Scientist: The target is bacterial acyl carrier protein: MTDEIKLELLADLFECEVEDLSAEMSVDEIENWDSMTKLSLIVLMDDECGKTLTSDGIKAFKTVRDIMDFMG

The starting antibody Fv, numbered sequentially along each chain, is: VH: QVQLQESGPGLVKPSETLSLTCSVSGGSKRFPYSTWIRQPPGKGLEWVGYIIYRPITSYNPSLKSRITISVAPSKNHFSLELTSMTAADTAVYYCARHPYTFSPVRVYWGQGTLVTVSS VL: DIVMTQSPVSLPVTPGEPASISCNSSQSEDELPGLLLLDWYLQKPGQSPKLMIYLGSILHFGVPDRFSGSGSGTDFTLKISRVEAEDVGVYYCMQKRKSRRTFGPGTRVDIK

A model of the two together, with the target as the first chain:
């Protein structure tokens, strides 16, 4: 999965334009970094990346790059 | 207010290709999954496949070689093509649009369309 | 491939009494933290299926709290604490696994 596709998936999940999302962004800069979005991220990781994302894994994310690296 | 409507032929000849379109009105960009599900008469539900924001697809392995699912850039239409139709493919075909999590009012189904494969 | 089973195949019920439907997977899913990768649908006669419970135990909007879902590993249960006439139809479980979706064969719930 390319970085372009990863960013497109994450932009859709975060309800923003892909042009407004970058790998360098802090997760704290994501407007809707809330419990429903985190649940959606868990499902996205299972479906599209074949990865099992845990609560500890979510807490460890500091940047969008960290999320993208977990996606594979 | 989101409405889905299946359209396409109700009758398909054996060995031909089924082409169905799902029209989506009142849609939201927040529904990444465009999904097809079918139900043979008197039988249970069978997942056919989905497409997410281009070009990510997943297909039922038992049908995978025969399936193509696509979505229009506007996301107002998505389609199913199923090749080499047989009597076993006779079913009601449903389209659905949904998010990663099924929160209230975010899972939308069409009414279903019966497709019969003539013998 | 995952094979899903449901029991019973048919469940005759008396309104006001509890009901329980089981769903089993041939393969264990990796469980997400606090979540089950299994959804429940109800198909009433002549209608499209409707989502009732998702991620094992979360009620979809508008679903009465007499419905509950639970399970772990390969075994999943939908319970109705007091059945009402409007609850009749076919209940399907669906397991999600790494981009795949697999429906169970269904359990028909009918009034006795």

Colleague: Every structure and binding outcome here is predicted by computation, not measured.

Scientist: What does L:Glu31Tyr do in the light chain's CDR-L1?

Colleague: It is expected to hurt. The glutamate has no steady target contact, so no lost bond explains this. The variant has no reliable pose, and the starting design remains the reference.

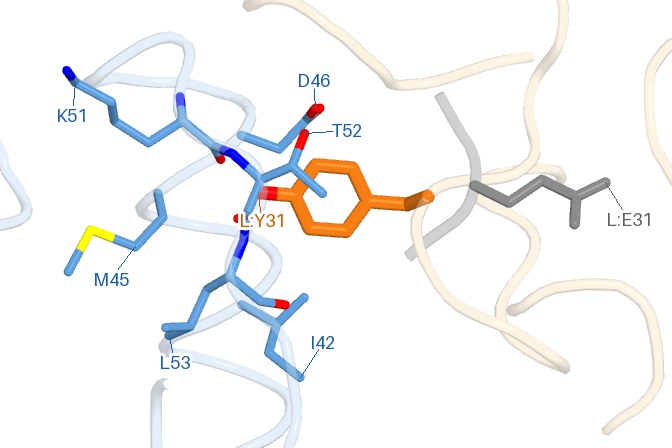
L:Glu31Tyr on the earlier pose near target Ile42 and Thr52, with old side chains gray, new ones orange and target residues blue. These views use one predicted model apiece and draw its polar contacts as dashes; the text goes by what most predictions agree on, which may be fewer bonds.

Scientist: And H:Phe102His and H:Ser103Lys in the heavy chain's CDR-H3, with L:Lys98Gly in CDR-L3?

Colleague: Predicted affinity is far lower. H:Phe102 has no steady contact, H:Ser103 grazes target Met36, and L:Lys98 hydrogen-bonds to target Asp46 through its backbone. Glycine might loosen that loop, but with three substitutions and no dependable pose, the cause is unclear.

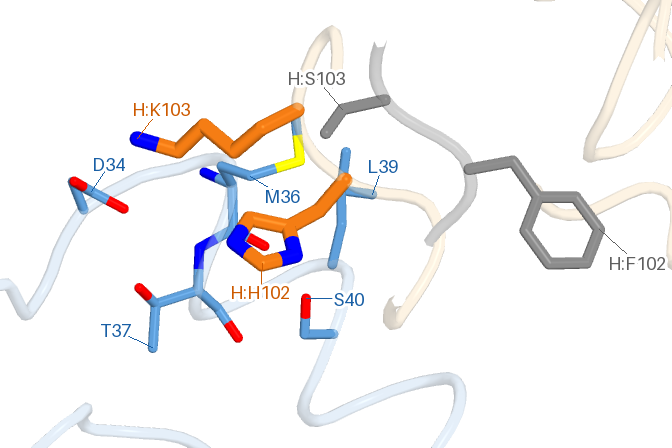
H:Phe102His and H:Ser103Lys on the earlier pose near target Met36 and Ser40.

Scientist: How about H:Ile56Lys in CDR-H2, H:Tyr100Phe in CDR-H3 and L:Leu37Phe in CDR-L1?

Colleague: These are expected to help, and the variant becomes the reference. The pose shifts, and H:Lys56 forms a salt bridge with target Glu48, where isoleucine only packed. H:Phe100 trades tyrosine's packing on target Leu13, Ser40 and Leu44 for Val43, Leu44 and Asp47, adding a backbone hydrogen bond to Asp12. L:Phe37 rests against target Val43 and Asp46, whereas leucine only brushed Asp46. Both rings plausibly suit this partly hydrophobic helix, though no substitution can take sole credit.

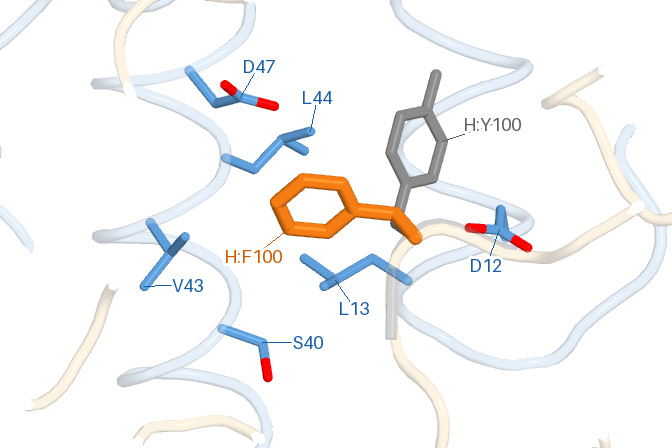
H:Tyr100Phe, with the old binder on the new pose, near target Asp12, Val43 and Leu44.

Scientist: What about H:Ser103Asp, L:Leu36Val and L:Ser99Tyr?

Colleague: Together they are expected to hurt badly, and no clear pose emerges. In the reference, H:Ser103 skims target Glu15 and Met36, L:Leu36 packs against target Leu39, and L:Ser99 hydrogen-bonds to target Asp47 through both backbone and side chain. Tyrosine may crowd that close fit, while aspartate adds negative charge near an acidic surface.

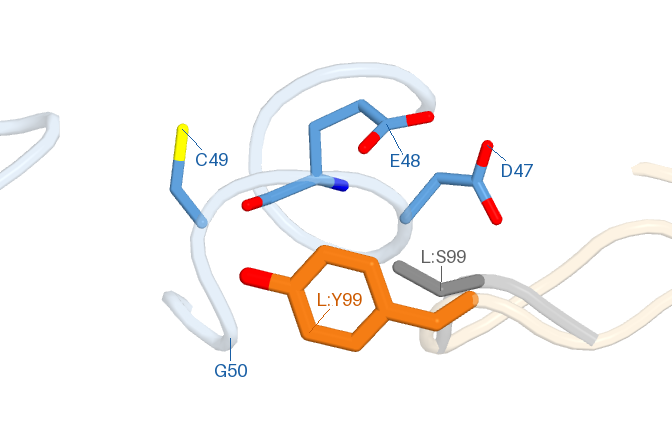
L:Ser99Tyr on the earlier pose beside target Asp47 and Glu48.

Scientist: Suppose we combine H:Phe100Tyr, H:Ser103Glu and L:Arg97Leu.

Colleague: Predicted affinity is much lower, with the pose unresolved. Leucine cannot replace the salt bridge from L:Arg97 to target Asp46, glutamate may repel target Glu15, and tyrosine returns a hydroxyl to the ring beside target Val43 and Leu44. Any could contribute.

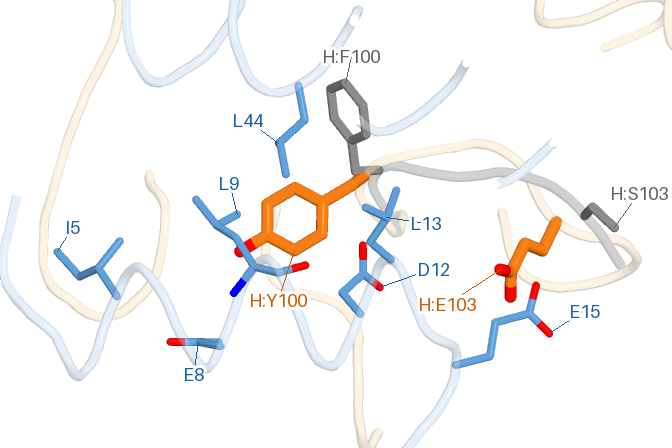
H:Phe100Tyr and H:Ser103Glu on the earlier pose near target Asp12, Glu15 and Leu44.

Scientist: And H:Arg30Ser in CDR-H1 with H:Phe100Trp?

Colleague: That pair is expected to hurt considerably. Serine gives up arginine's salt bridge to target Glu17. Tryptophan keeps target Leu44 and reaches Leu9, Asp12 and Glu48, but leaves Val43. The pose shifts, and H:Arg54 loses its salt bridge to target Glu4. Lost charge pairing or the larger ring could be responsible.

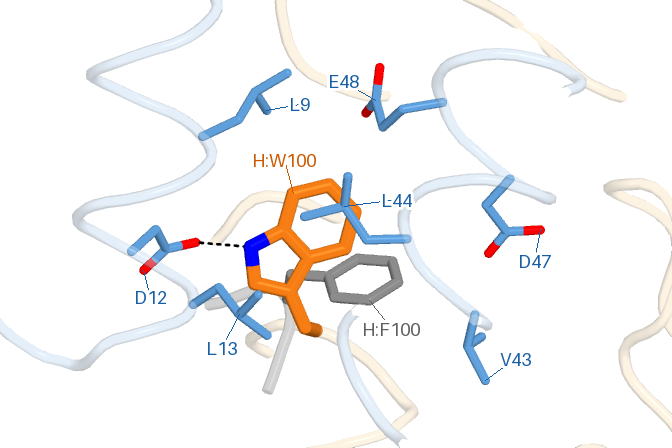
H:Phe100Trp among target Leu9, Asp12, Val43 and Leu44.

Scientist: What happens with H:Phe100Tyr plus L:Glu31Tyr?

Colleague: Predicted affinity is sharply lower. The reference has H:Phe100 against target Val43 and Leu44, and L:Glu31 against target Thr52, but the variant cannot be placed confidently. L:Glu31Tyr was already unfavorable alone, so the added hydroxyl at H:100 may not be the cause.

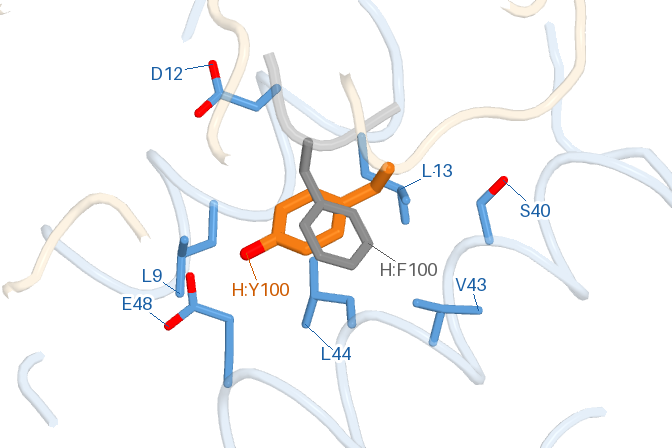
H:Phe100Tyr near target Leu13, Val43 and Leu44.

Scientist: How do L:Leu36Pro and L:Lys98Gln fare?

Colleague: They are expected to hurt a great deal. Proline loses leucine's contact with target Leu39. L:Lys98 has a salt bridge to target Asp46 and backbone hydrogen bonds to Asp46 and Asp47, whereas neutral glutamine hardly reaches Asp46. The pose shifts, perhaps because a hydrophobic anchor and a charged one go together.

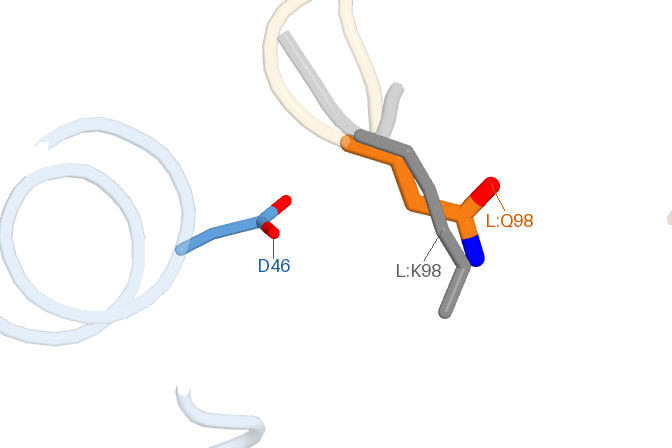
L:Lys98Gln, with the old binder on the new pose, beside target Asp46.

Scientist: And H:Pro32Arg alone, in CDR-H1?

Colleague: Predicted affinity is lower. Proline packs against target Asp12; arginine forms a salt bridge with it and touches Leu9. However, the binder's salt bridges to target Glu17 and Glu4 disappear, as does the hydrogen bond from H:Tyr50 to target Glu48. Proline may hold the loop in a shape worth more than the new charge pair.

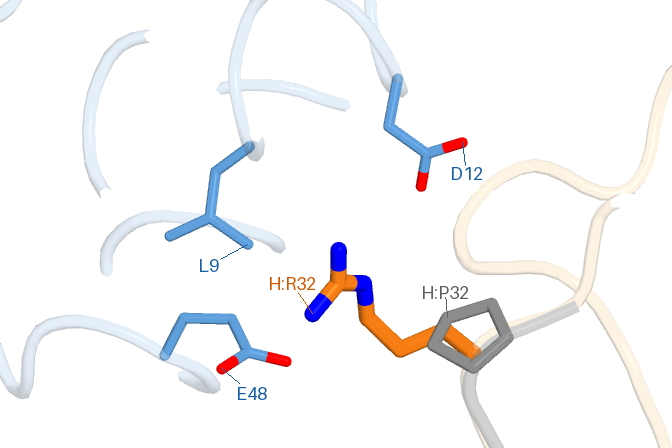
H:Pro32Arg, with the old binder on the new pose, near target Leu9 and Asp12.

Scientist: What of H:Tyr33Asp with L:Ser99Ile?

Colleague: They are expected to hurt severely, leaving no credible pose. H:Tyr33 hydrogen-bonds to target Glu48, which aspartate would probably repel. Isoleucine lacks the hydroxyl with which L:Ser99 reaches the backbone of target Asp47. Either could unsettle the fit at this helix end.

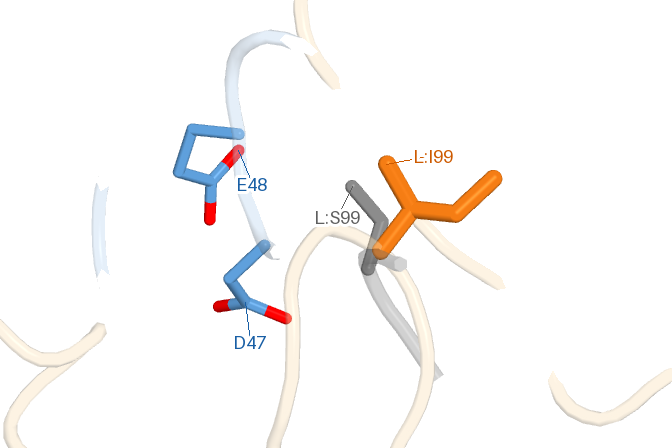
L:Ser99Ile on the earlier pose beside target Asp47 and Glu48.

Scientist: Now take H:Phe31Leu with H:Lys56Leu.

Colleague: Predicted affinity is higher, and both enter the reference. Neither residue at H:31 contacts the target steadily. H:Leu56 exchanges the salt bridge with target Glu48 for glancing contacts with Met1, Ile5 and Glu48, while H:Lys29 gains a salt bridge to target Glu17. The contacts don't clearly explain the gain, but positive charge at H:56 appears dispensable.

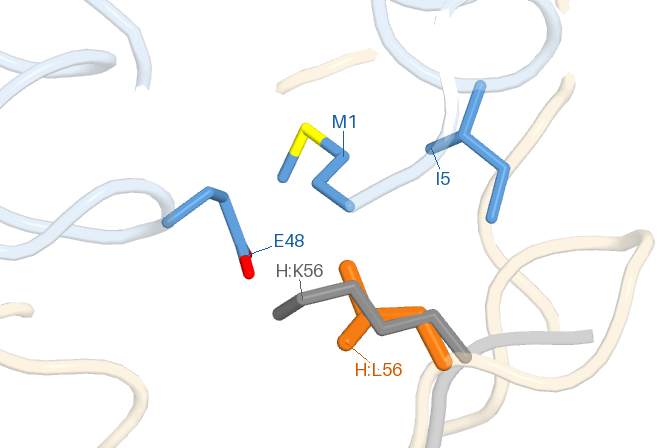
H:Lys56Leu near target Met1, Ile5 and Glu48.

Scientist: What does L:Glu31Tyr do on this reference?

Colleague: It is expected to hurt. Both side chains pack against target Thr52, so the difference may lie elsewhere. H:Tyr33 switches its hydrogen bond from target Glu48 to Asp47, and H:Phe100 loses its backbone bond to target Asp12.

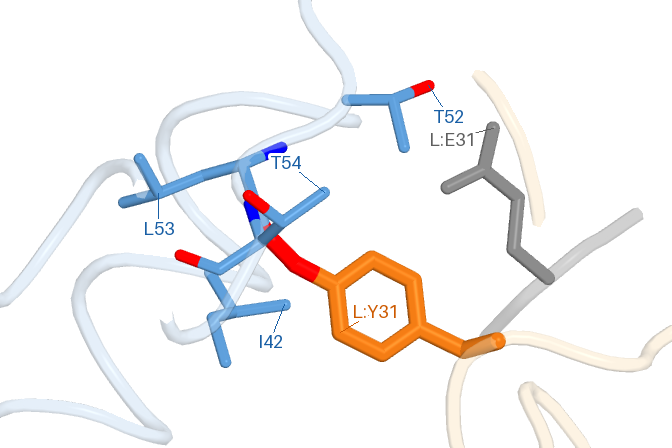
L:Glu31Tyr near target Ile42 and Thr52.

Scientist: And H:Arg30Gly, H:Pro99Leu and L:Lys98Gly together?

Colleague: Predicted affinity is lower. H:Gly30 swaps arginine's packing on target Glu15 for backbone hydrogen bonds with Asp12. H:Leu99 lies against target Ser40, where proline only brushed Asp12. L:Gly98, however, loses lysine's salt bridge and backbone bonds at target Asp46 and Asp47, which may outweigh the new contacts.

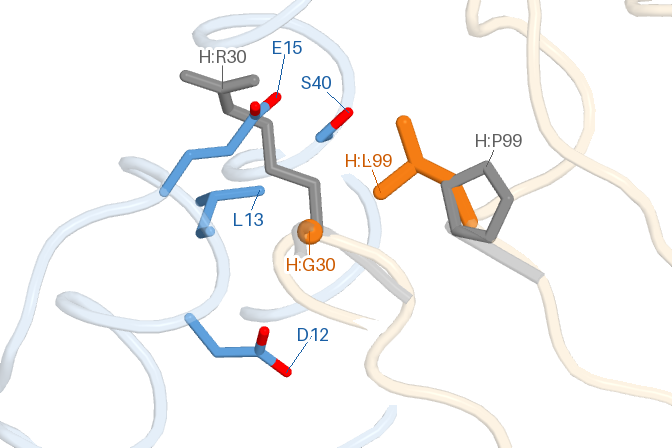
H:Arg30Gly and H:Pro99Leu, with the old binder on the new pose, near target Asp12, Glu15 and Ser40.

Scientist: How does H:Tyr53Asn in CDR-H2 compare?

Colleague: It is expected to help, giving a new reference. Tyrosine scarcely meets target Glu8, while asparagine hydrogen-bonds to it. The shorter amide probably places a donor better for that carboxylate. H:Pro104 also gains packing on target Glu15, although H:Lys29 loses its salt bridge to target Glu17.

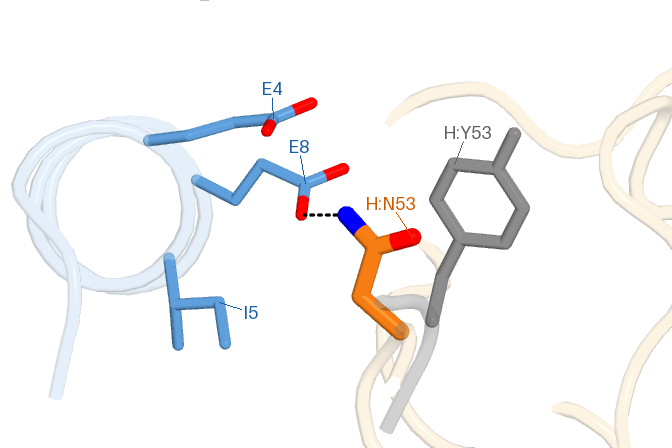
H:Tyr53Asn near target Glu4, Ile5 and Glu8.

Scientist: What about L:Ser99Thr in CDR-L3?

Colleague: Predicted affinity is far lower. Serine's hydrogen bonds with target Asp47 give way to faint contact with Asp47 and Glu48, and the bond from H:Asn53 to target Glu8 also goes. Threonine keeps the hydroxyl, so its extra methyl probably obstructs the close approach. That fits the results with bulkier tyrosine and isoleucine here.

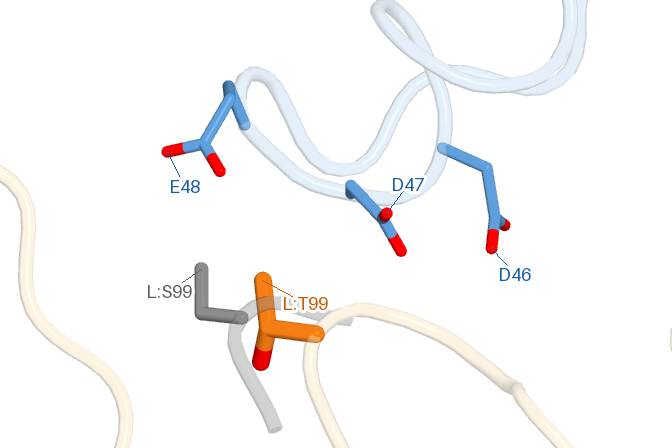
L:Ser99Thr beside target Asp46, Asp47 and Glu48.

Scientist: And L:Glu31Tyr with H:Asn53 in place?

Colleague: Here it is expected to hurt greatly. Glutamate only grazes target Thr54, while tyrosine packs against Ile42, Thr52 and Leu53 and hydrogen-bonds to the Leu53 backbone. Yet the pose shifts, separating H:Tyr33 and H:Tyr50 from their contacts with target Glu48. The local gain seems to cost the heavy chain its fit.

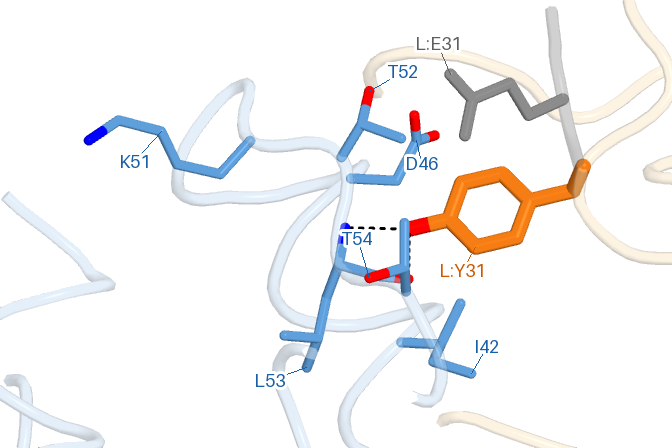
L:Glu31Tyr near target Ile42, Thr52, Leu53 and Thr54.

Scientist: What does H:Phe100Arg do?

Colleague: Predicted affinity is much lower. Arginine still touches target Val43 and Leu44 and forms salt bridges with Asp12 and Glu48. But the backbone bond to Asp12 goes, the pose shifts, and H:Pro32 and H:Tyr33 lose their respective contacts with target Asp12 and Glu48. This spot seems to prefer a compact, nonpolar ring despite the surrounding acids.

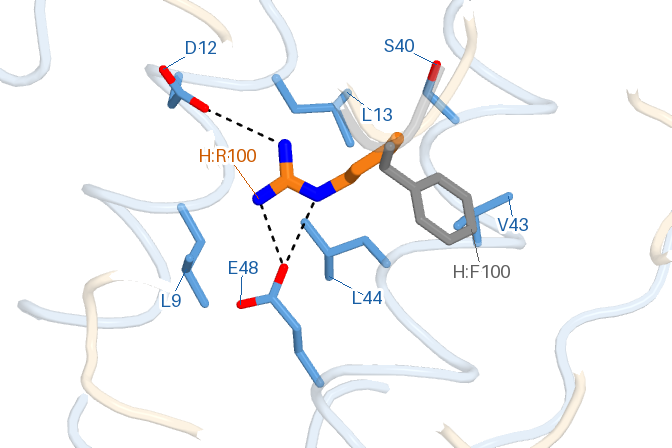
H:Phe100Arg, with the old binder on the new pose, near target Asp12, Val43, Leu44 and Glu48.

Scientist: And H:Lys29Arg in CDR-H1?

Colleague: Predicted affinity is essentially unchanged, so the reference stays. Lysine brushes target Glu17 and arginine brushes Glu19, while H:Arg30 loses a hydrogen bond to the backbone of target Glu15. Keeping the charge at such a peripheral position appears to matter little either way.

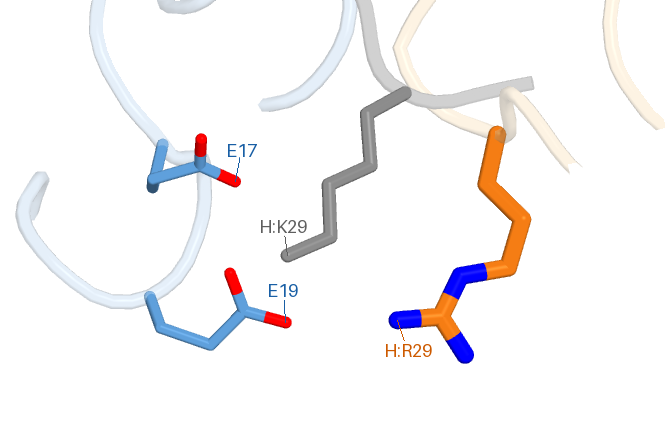
H:Lys29Arg near target Glu17 and Glu19.

Scientist: Which design is best overall?

Colleague: The reference carrying H:Phe31Leu, H:Tyr53Asn, H:Ile56Leu, H:Tyr100Phe and L:Leu37Phe. Its predicted affinity is far higher than the starting design's, with moderate confidence in the modelled interface. Its sequence is: VH: QVQLQESGPGLVKPSETLSLTCSVSGGSKRLPYSTWIRQPPGKGLEWVGYIINRPLTSYNPSLKSRITISVAPSKNHFSLELTSMTAADTAVYYCARHPFTFSPVRVYWGQGTLVTVSS VL: DIVMTQSPVSLPVTPGEPASISCNSSQSEDELPGLLFLDWYLQKPGQSPKLMIYLGSILHFGVPDRFSGSGSGTDFTLKISRVEAEDVGVYYCMQKRKSRRTFGPGTRVDIK

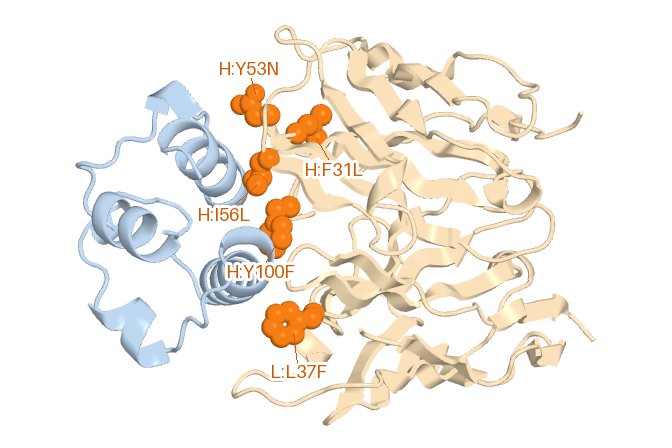
The final complex, with the target pale blue, the binder pale orange and side chains differing from the start as orange spheres.

Scientist: So what does this target want from a binder?

Colleague: The predictions favor hydrophobic packing bordered by well-placed polar partners. H:Phe100 and L:Phe37 cover target Val43 and Leu44 between them, with L:Leu36 on target Leu39. Target Asp46, Asp47 and Glu48 suit the positive charges of L:Arg97, L:Lys98 and L:Arg101, a small serine at L:99, and hydrogen bonds from H:Tyr33 and H:Tyr50. On the target's first helix, Glu8 suits a short donor such as H:Asn53, and Asp12 packs against H:Pro32.

The predictions disfavor anything larger than serine at L:99, tyrosine at L:31, and arginine at H:32 or H:100. Removing positive charge from CDR-L3 or adding acids near the target's carboxylates also looks unfavorable, though that evidence comes from combined substitutions. Even on this acidic target, a new salt bridge is not expected to help if it displaces the surrounding contacts.